User: The target is the Lj965 prophage protein from Treponema.

Target sequence: MVYNINMSGNLSKEEIEYLLNLEKNCKSSQKYIFPSLGGKIEIELSSTDKKEDFLLDVWRSHIDLTRTKFQNRARNTIPILRLDINSAPHKNPDGVQLGGTHFHIYREGYGDKFAYPLPDEFADCKSPGEFLEKFMDYCHIIKKPIIEEDLFV

Starting minibinder: DPEEEFARRLARRVLEKQPDLSRAEALRLGRRFVRISGVLMGFEELAGEVARYVALMRRLRAQ

Backbone model:
């Protein structure tokens, strides 16, 4: 978390693997609308055993319809996965530079500061909806939220 | 309090990029963008997003 020092947590490698591999389920049956310019939705998830809570963030730039971010937060605060599409280029703490489309995975000691090229699962994605669907699969979201495109985009 | 301090830092950085913006407006935008987008971006990226938004709004008003 950018401004929540103690809320970012200090997840061990074992905790990170545990949280990443948990099956997650949308808590609500309501219908969501994919955000328009400058919008964000936060979708509440829980693990199948109900012992962990998560959020799925879906965000769209205020100025560029093609700039989107999808994020999974563990314990409602800790970003463990983020897909950035057409965002600012990213420089990792080790100096590796990535373009505007990249994938963050929480790393012990670094939080969400390390990014990587997109996993192969995303290779055929063309639309924000396709990227979001694969991102949800990558997060192990089994009971998926219903997210519809805004008809007036 | 820490969120407000972050928003004030952000507002000052935005004013460096968009010096014609008022301090009040920079703080208003800083608070708004922190609330909506802060969990998705680091400080510098967020400042850039606000600054580009301000530049776009000025161009649209100039037309």
């Amino acid at each position: 978390m950018v401004y929540n020092i103690n809320m970012s947590g200090n997840l061990s490698k074992e905790e990170i693997e545990y949280l990443l591999n948990l099956e997650k389920n949308c808590k609500s049956s309501q219908k969501y609308i994919f955000p328009s310019l400058g919008g964000k939705i936060e979708i509440e998830l829980s693990s199948t055993d109900k012992k962990e809570d998560f959020l799925l963030d879906v965000w769209r730039s205020h100025i560029d319809l093609t700039r989107t971010k999808f994020q999974n937060r563990a314990r409602n605060t800790i970003p463990i996965l983020r897909l950035d599409i057409n965002s600012a280029p990213h420089k990792n703490p080790d100096g590796v530079q990535l373009g505007g489309t990249h994938f963050h995975i929480y790393r012990e000691g670094y939080g969400d500061k390390f990014a990587y090229p997109l996993p192969d699962e995303f290779a055929d994605c063309k639309s924000p909806g396709e990227f979001l669907e694969k991102f949800m699969d990558y997060c192990h979201i089994i009971k998926k939220p219903i997210i519809e495109e805004d008809l007036f985009v | 309090d820490p969120e407000e301090e972050f928003a004030r830092r952000l507002a000052r950085r935005v004013l460096e990029k968009q010096p014609d913006l008022s301090r009040a407006e920079a703080l208003r935008l800083g608070r708004r963008f922190v609330r909506i987008s802060g969990v998705l971006m680091g400080f510098e990226e967020l400042a850039g997003e606000v600054a580009r938004y301000v530049a776009l709004m000025r161009r649209l008003r100039a037309q």

Reply: Every structure and binding effect discussed here is computed, not measured.

User: What happens with Gly42Phe in the binder?

Reply: It is predicted to bind far more weakly, so the starting design remains the current lead. Gly42 sits in the loop between helices 2 and 3, just brushing target Val2. With phenylalanine, the binder cannot be placed reliably. The loop may need glycine's flexibility, or there may be no room for a ring.

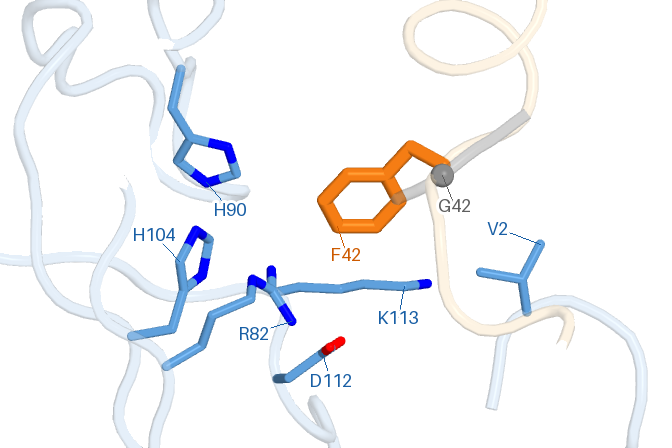
Gly42Phe is laid onto the earlier pose, with the old residue gray, the new one orange and target residues, including Val2, Arg82 and His90, blue. Only one of the repeated predictions is pictured each time, with dashes for its possible hydrogen bonds; a bond that most other predictions lack is treated as absent in the text.

User: How about Arg35Glu, in helix 2?

Reply: That candidate ranks far worse and is set aside. Arg35 only grazes target Lys40, and the glutamate version has no dependable bound structure. So faint a contact doesn't explain so large a loss.

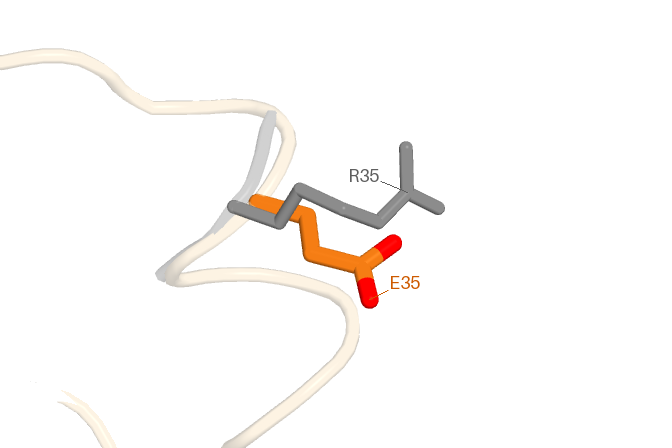
Arg35Glu is overlaid on the earlier pose, with no target residue near enough to draw.

User: And the same swap nearby, Arg32Glu?

Reply: It comes out ahead in the prediction and becomes the current lead. Both side chains make only marginal contact with target His62, so no new interaction accounts for the gain. One possibility is that less positive charge here suits a target site rich in lysine and arginine.

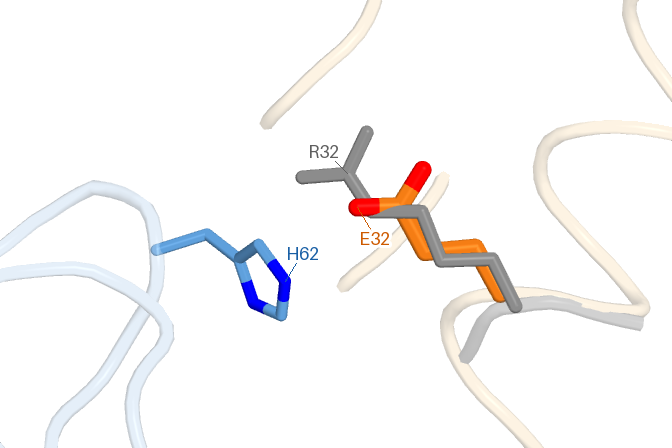
Arg32Glu is shown beside target His62.

User: With Glu32 in place, what does Ile36Leu do?

Reply: Predicted affinity decreases, and isoleucine stays. Ile36, in helix 2, rests against target Lys40, whereas Leu36 makes a backbone hydrogen bond to that residue. The two side chains are equal in size and both hydrophobic, which suggests that isoleucine's shape, branched nearer the backbone, fits better.

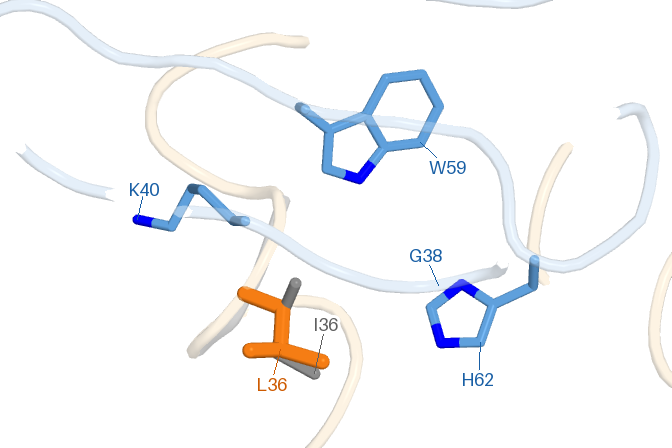
Ile36Leu appears with target Gly38, Lys40, Trp59 and His62.

User: What about a polar residue there, Ile36Asn?

Reply: The predicted effect is strongly negative, so the mutation is dropped. Where isoleucine lies against target Lys40, asparagine yields no trustworthy complex. A lysine's long carbon stem offers a nonpolar surface, and a short, polar amide probably covers it poorly.

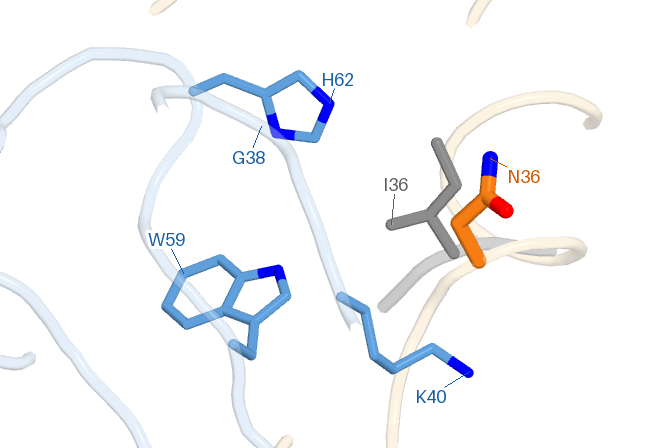
Ile36Asn is superimposed on the earlier pose among target Gly38, Lys40, Trp59 and His62.

User: How does Pro2Ala fare, at the start of helix 1?

Reply: It ranks about the same and isn't kept. Proline and alanine each just skim target Tyr3. Binder Ile36 loses its packing against target Lys40 at no evident cost, so that contact alone may not explain the preference for isoleucine.

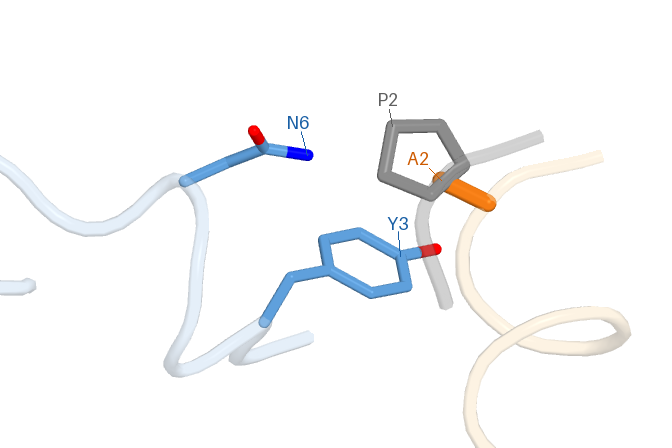
Pro2Ala is shown near target Tyr3 and Asn6.

User: What does Arg52Glu do in helix 3?

Reply: This candidate is predicted to bind more tightly and takes over as the current lead. Arg52 leans on target Ile63 but holds its positive charge close to target Arg67. Glutamate keeps the Ile63 contact and forms a salt bridge with Arg67. Turning a repulsion into an attraction while preserving the packing is the likely reason for the gain.

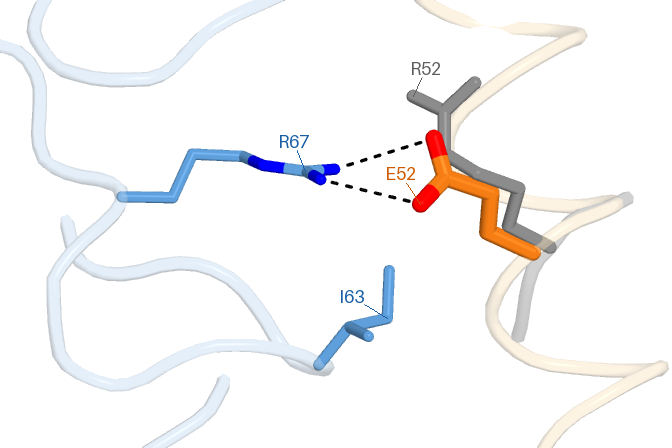
Arg52Glu is drawn with target Ile63 and Arg67.

User: Suppose Phe6Tyr and Ala62Arg are added together?

Reply: Predicted affinity is essentially unchanged, and the pair is not carried forward. In helix 1, Phe6 lies against target Ile5, while Tyr6 meets target Tyr3 instead. Binder position 62, in helix 3, has no lasting target contact with either side chain. Binder Ser37 also gains packing against target Trp59, but these shifts bring no net benefit.

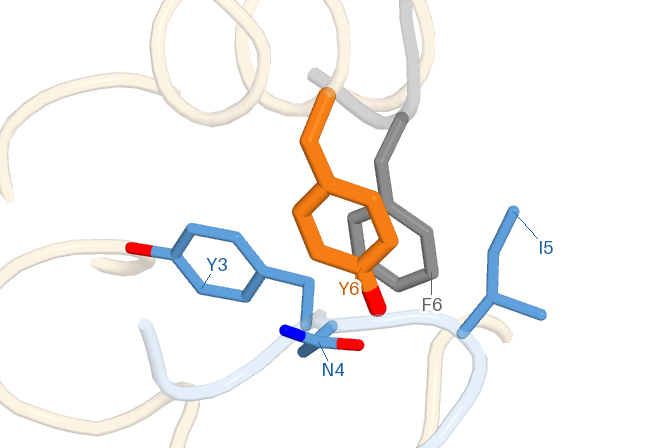
Phe6Tyr appears alongside target Tyr3, Asn4 and Ile5.

User: And Glu3Leu?

Reply: It comes out level in the prediction, so Glu3 stays. The glutamate, in helix 1, has no consistent partner on the target, whereas leucine settles against target Ile5. An extra hydrophobic contact at this end of the binder seems to be worth little.

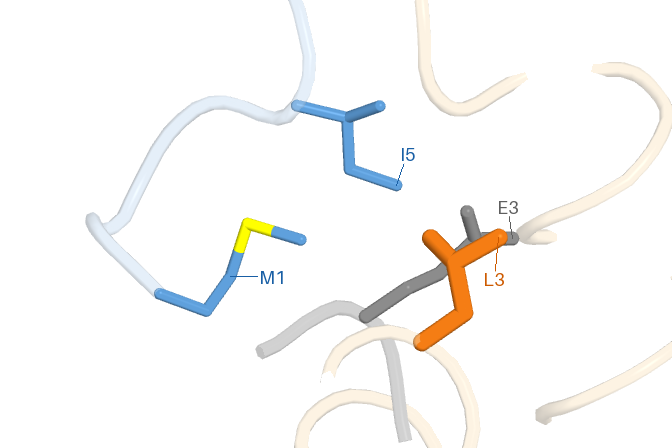
Glu3Leu is shown with target Met1 and Ile5.

User: What about Phe33Asn combined with Tyr53Glu?

Reply: The pair falls far behind in the prediction and is discarded. In the current lead, Phe33 from helix 2 presses against target His62, and Tyr53 from helix 3 covers target His62 and Ile63. The candidate has no reliable docked arrangement. Smaller polar groups probably cannot replace the broad rings around this target loop, although the loss can't be assigned to either mutation from this pair.

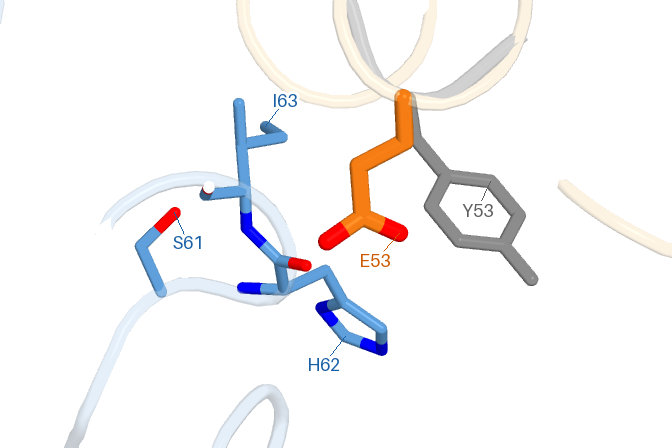
Tyr53Glu is laid onto the earlier pose beside target Ser61, His62 and Ile63.

User: How does the binder's loop respond to Leu40Glu?

Reply: Predicted affinity decreases sharply, and the current lead stands. Leu40 nestles against target Trp59, Lys69 and Gln71 and makes a backbone hydrogen bond to target Arg82. With glutamate, no convincing complex emerges. Despite the positive residues nearby, this spot appears to need a nonpolar side chain, perhaps because burying a charge means stripping away its water.

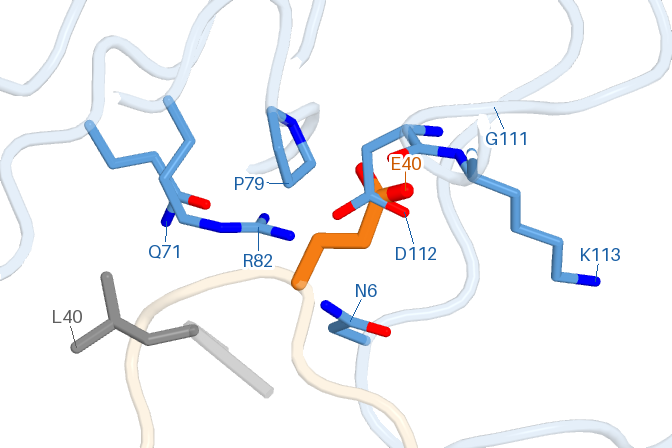
Leu40Glu is overlaid on the earlier pose, with target residues including Gln71, Pro79 and Arg82.

User: What happens with Ile36Arg plus Glu45Asp?

Reply: This candidate ranks far worse, and neither mutation is kept. Arg36 retains the backbone hydrogen bond that Ile36 makes to target Lys40 in the current lead, and adds a hydrogen bond to the backbone of target Gly38. In helix 3, Glu45 forms a salt bridge with target Lys69 and touches target Ala88, though it sits near the like charge of target Asp84. The shorter aspartate loses the bridge and hardly reaches Ala88. That lost reach is a plausible cause, but other replacements of Ile36 also hurt, so either mutation or both could be responsible.

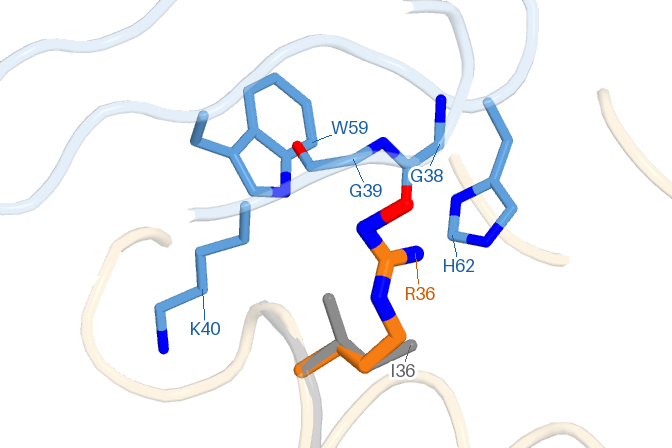
Ile36Arg is shown among target Gly38, Gly39, Lys40, Trp59 and His62.

User: And Phe6Tyr together with Leu40Val?

Reply: The predicted effect is positive, and this becomes the current lead, carrying both mutations. Tyr6 gives up phenylalanine's contact with target Ile5 and finds no stable replacement. Val40 keeps leucine's contacts with target Trp59, Lys69 and Gln71, along with the backbone hydrogen bond to target Arg82.

Helix 2 also engages more: Arg35 gains a backbone hydrogen bond to target Lys40, Ile36 meets target His62, and Ser37 packs against target Trp59. Valine may let this stretch settle differently. It is the likelier contributor, since the earlier pair containing Phe6Tyr makes no difference, but no candidate isolates it.

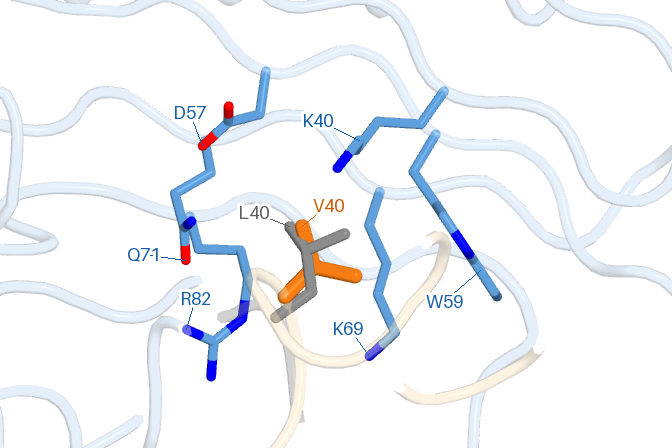
Leu40Val is drawn with target Lys40, Asp57, Trp59, Lys69, Gln71 and Arg82.

User: Does the charge reversal Glu3Arg matter?

Reply: The predicted effect is neutral, and the mutation is left out. Glu3 lightly brushes target Val2, and arginine does the same to target Tyr3. Binder Val39 picks up a backbone hydrogen bond to target Asn6 without a clear benefit. Position 3 seems to accept acidic, basic and hydrophobic side chains alike.

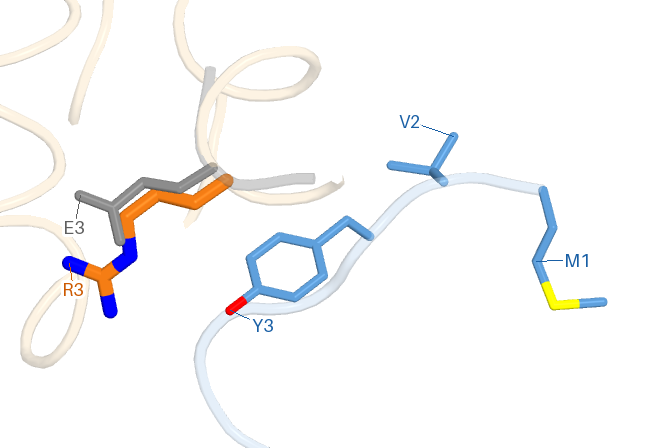
Glu3Arg appears near target Met1, Val2 and Tyr3.

User: What about Val40Met?

Reply: It ranks about even with the current lead, so valine stays. Methionine keeps valine's contacts and extends to target Lys40 and Asp57. Meanwhile, binder Arg35 loses its backbone hydrogen bond to target Lys40, and binder Ile36 parts from target His62. The gains and losses may cancel. Since a long side chain does as well as a short one, nonpolar character seems to matter more here than size.

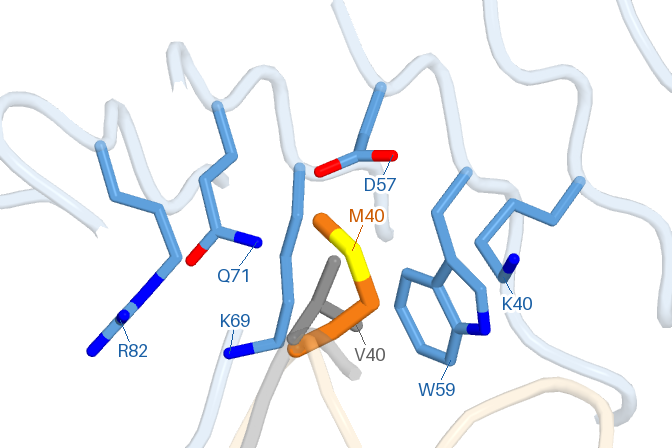
Val40Met is shown with target Lys40, Asp57, Trp59, Lys69, Gln71 and Arg82.

User: How does Glu49Met fare, in helix 3?

Reply: It is predicted to bind much more weakly and is not adopted. Glu49 lies against target Trp59 and Ile63, hydrogen-bonds to target Ser61 and forms a salt bridge with target Arg67. The methionine candidate cannot be positioned with confidence. Methionine could supply packing but neither the charge nor a comparable hydrogen bond, so the carboxylate is probably what counts.

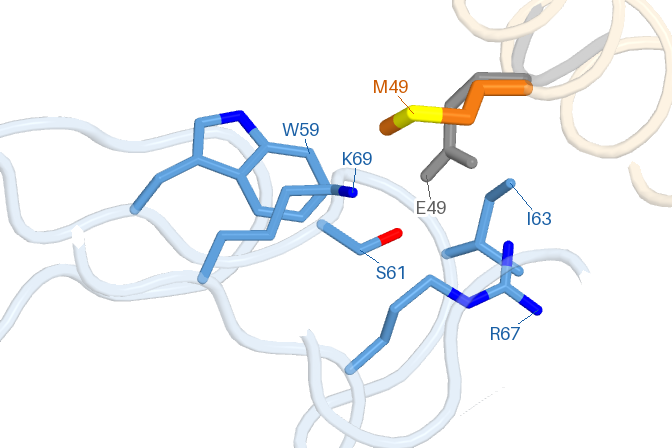
Glu49Met is superimposed on the earlier pose with target Trp59, Ser61, Ile63, Arg67 and Lys69.

User: What does Phe33Ala do on its own?

Reply: It comes out far behind in the prediction, and Phe33 is retained. Trimming the side chain to a methyl group removes the ring that rests on target His62, and the bound arrangement becomes uncertain. The ring may also support the binder's own fold, although the target contacts can't show that.

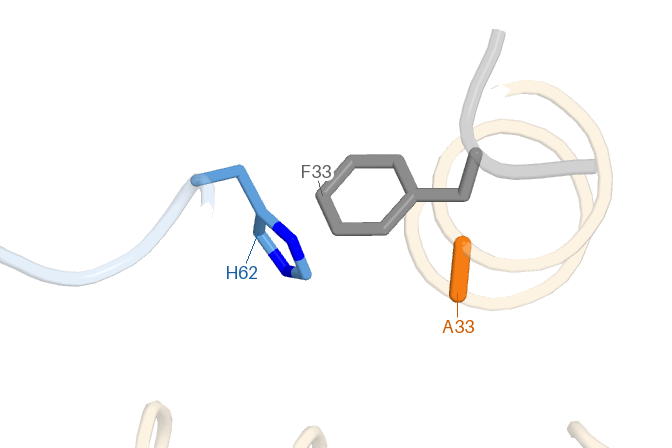
Phe33Ala is drawn beside target His62.

User: And Phe33Asp?

Reply: That ranks far worse too, leaving the current lead unchanged. Aspartate could in principle pair with a histidine, but no credible complex results when it replaces the ring against target His62. As with alanine, the likely problem is the loss of a large, flat, nonpolar surface.

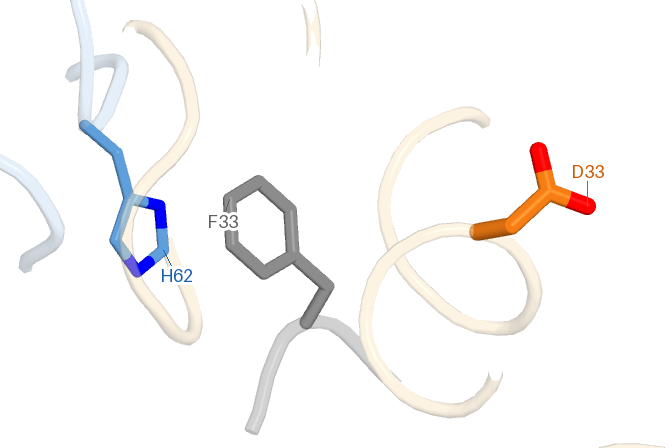
Phe33Asp is laid onto the earlier pose next to target His62.

User: Which candidate is best overall?

Reply: The one carrying Phe6Tyr, Arg32Glu, Leu40Val and Arg52Glu. It ranks far better than the start and has a confidently predicted interface, in which binder Glu32 hydrogen-bonds to target His62.

Its sequence: DPEEEYARRLARRVLEKQPDLSRAEALRLGREFVRISGVVMGFEELAGEVAEYVALMRRLRAQ

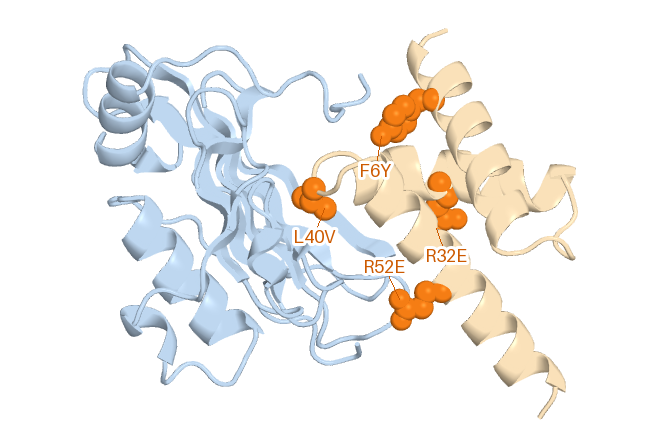
The whole final complex is shown with the target pale blue, the binder pale orange and the side chains that differ from the start as orange spheres.

User: So what does this target want from a binder?

Reply: The predictions favor a hydrophobic binder loop against the target's strands. Binder Val39 meets target Tyr3 and Arg73, while Val40 and Met41 cover target Trp59 and Lys69, and backbone hydrogen bonds tie the loop to target Gln71 and Arg82. Valine and methionine serve about equally at binder position 40. Around target His62 and Ile63, the favored arrangement is aromatic and aliphatic, using binder Phe33, Ile36, Tyr53 and Leu56, with single mutations directly supporting the first two.

They also favor well-placed glutamates: binder Glu49 and Glu52 facing target Arg67, Glu32 near target His62 and, less certainly, Glu45 reaching target Lys69. Negative charge doesn't help everywhere, and the predictions argue against it at binder positions 33, 35 and 40. They likewise disfavor a bulky ring in place of the binder's Gly42, removing Phe33's ring or Glu49's carboxylate, and swapping Ile36 for leucine or asparagine. The start of helix 1 appears tolerant, but offers little predicted affinity in return.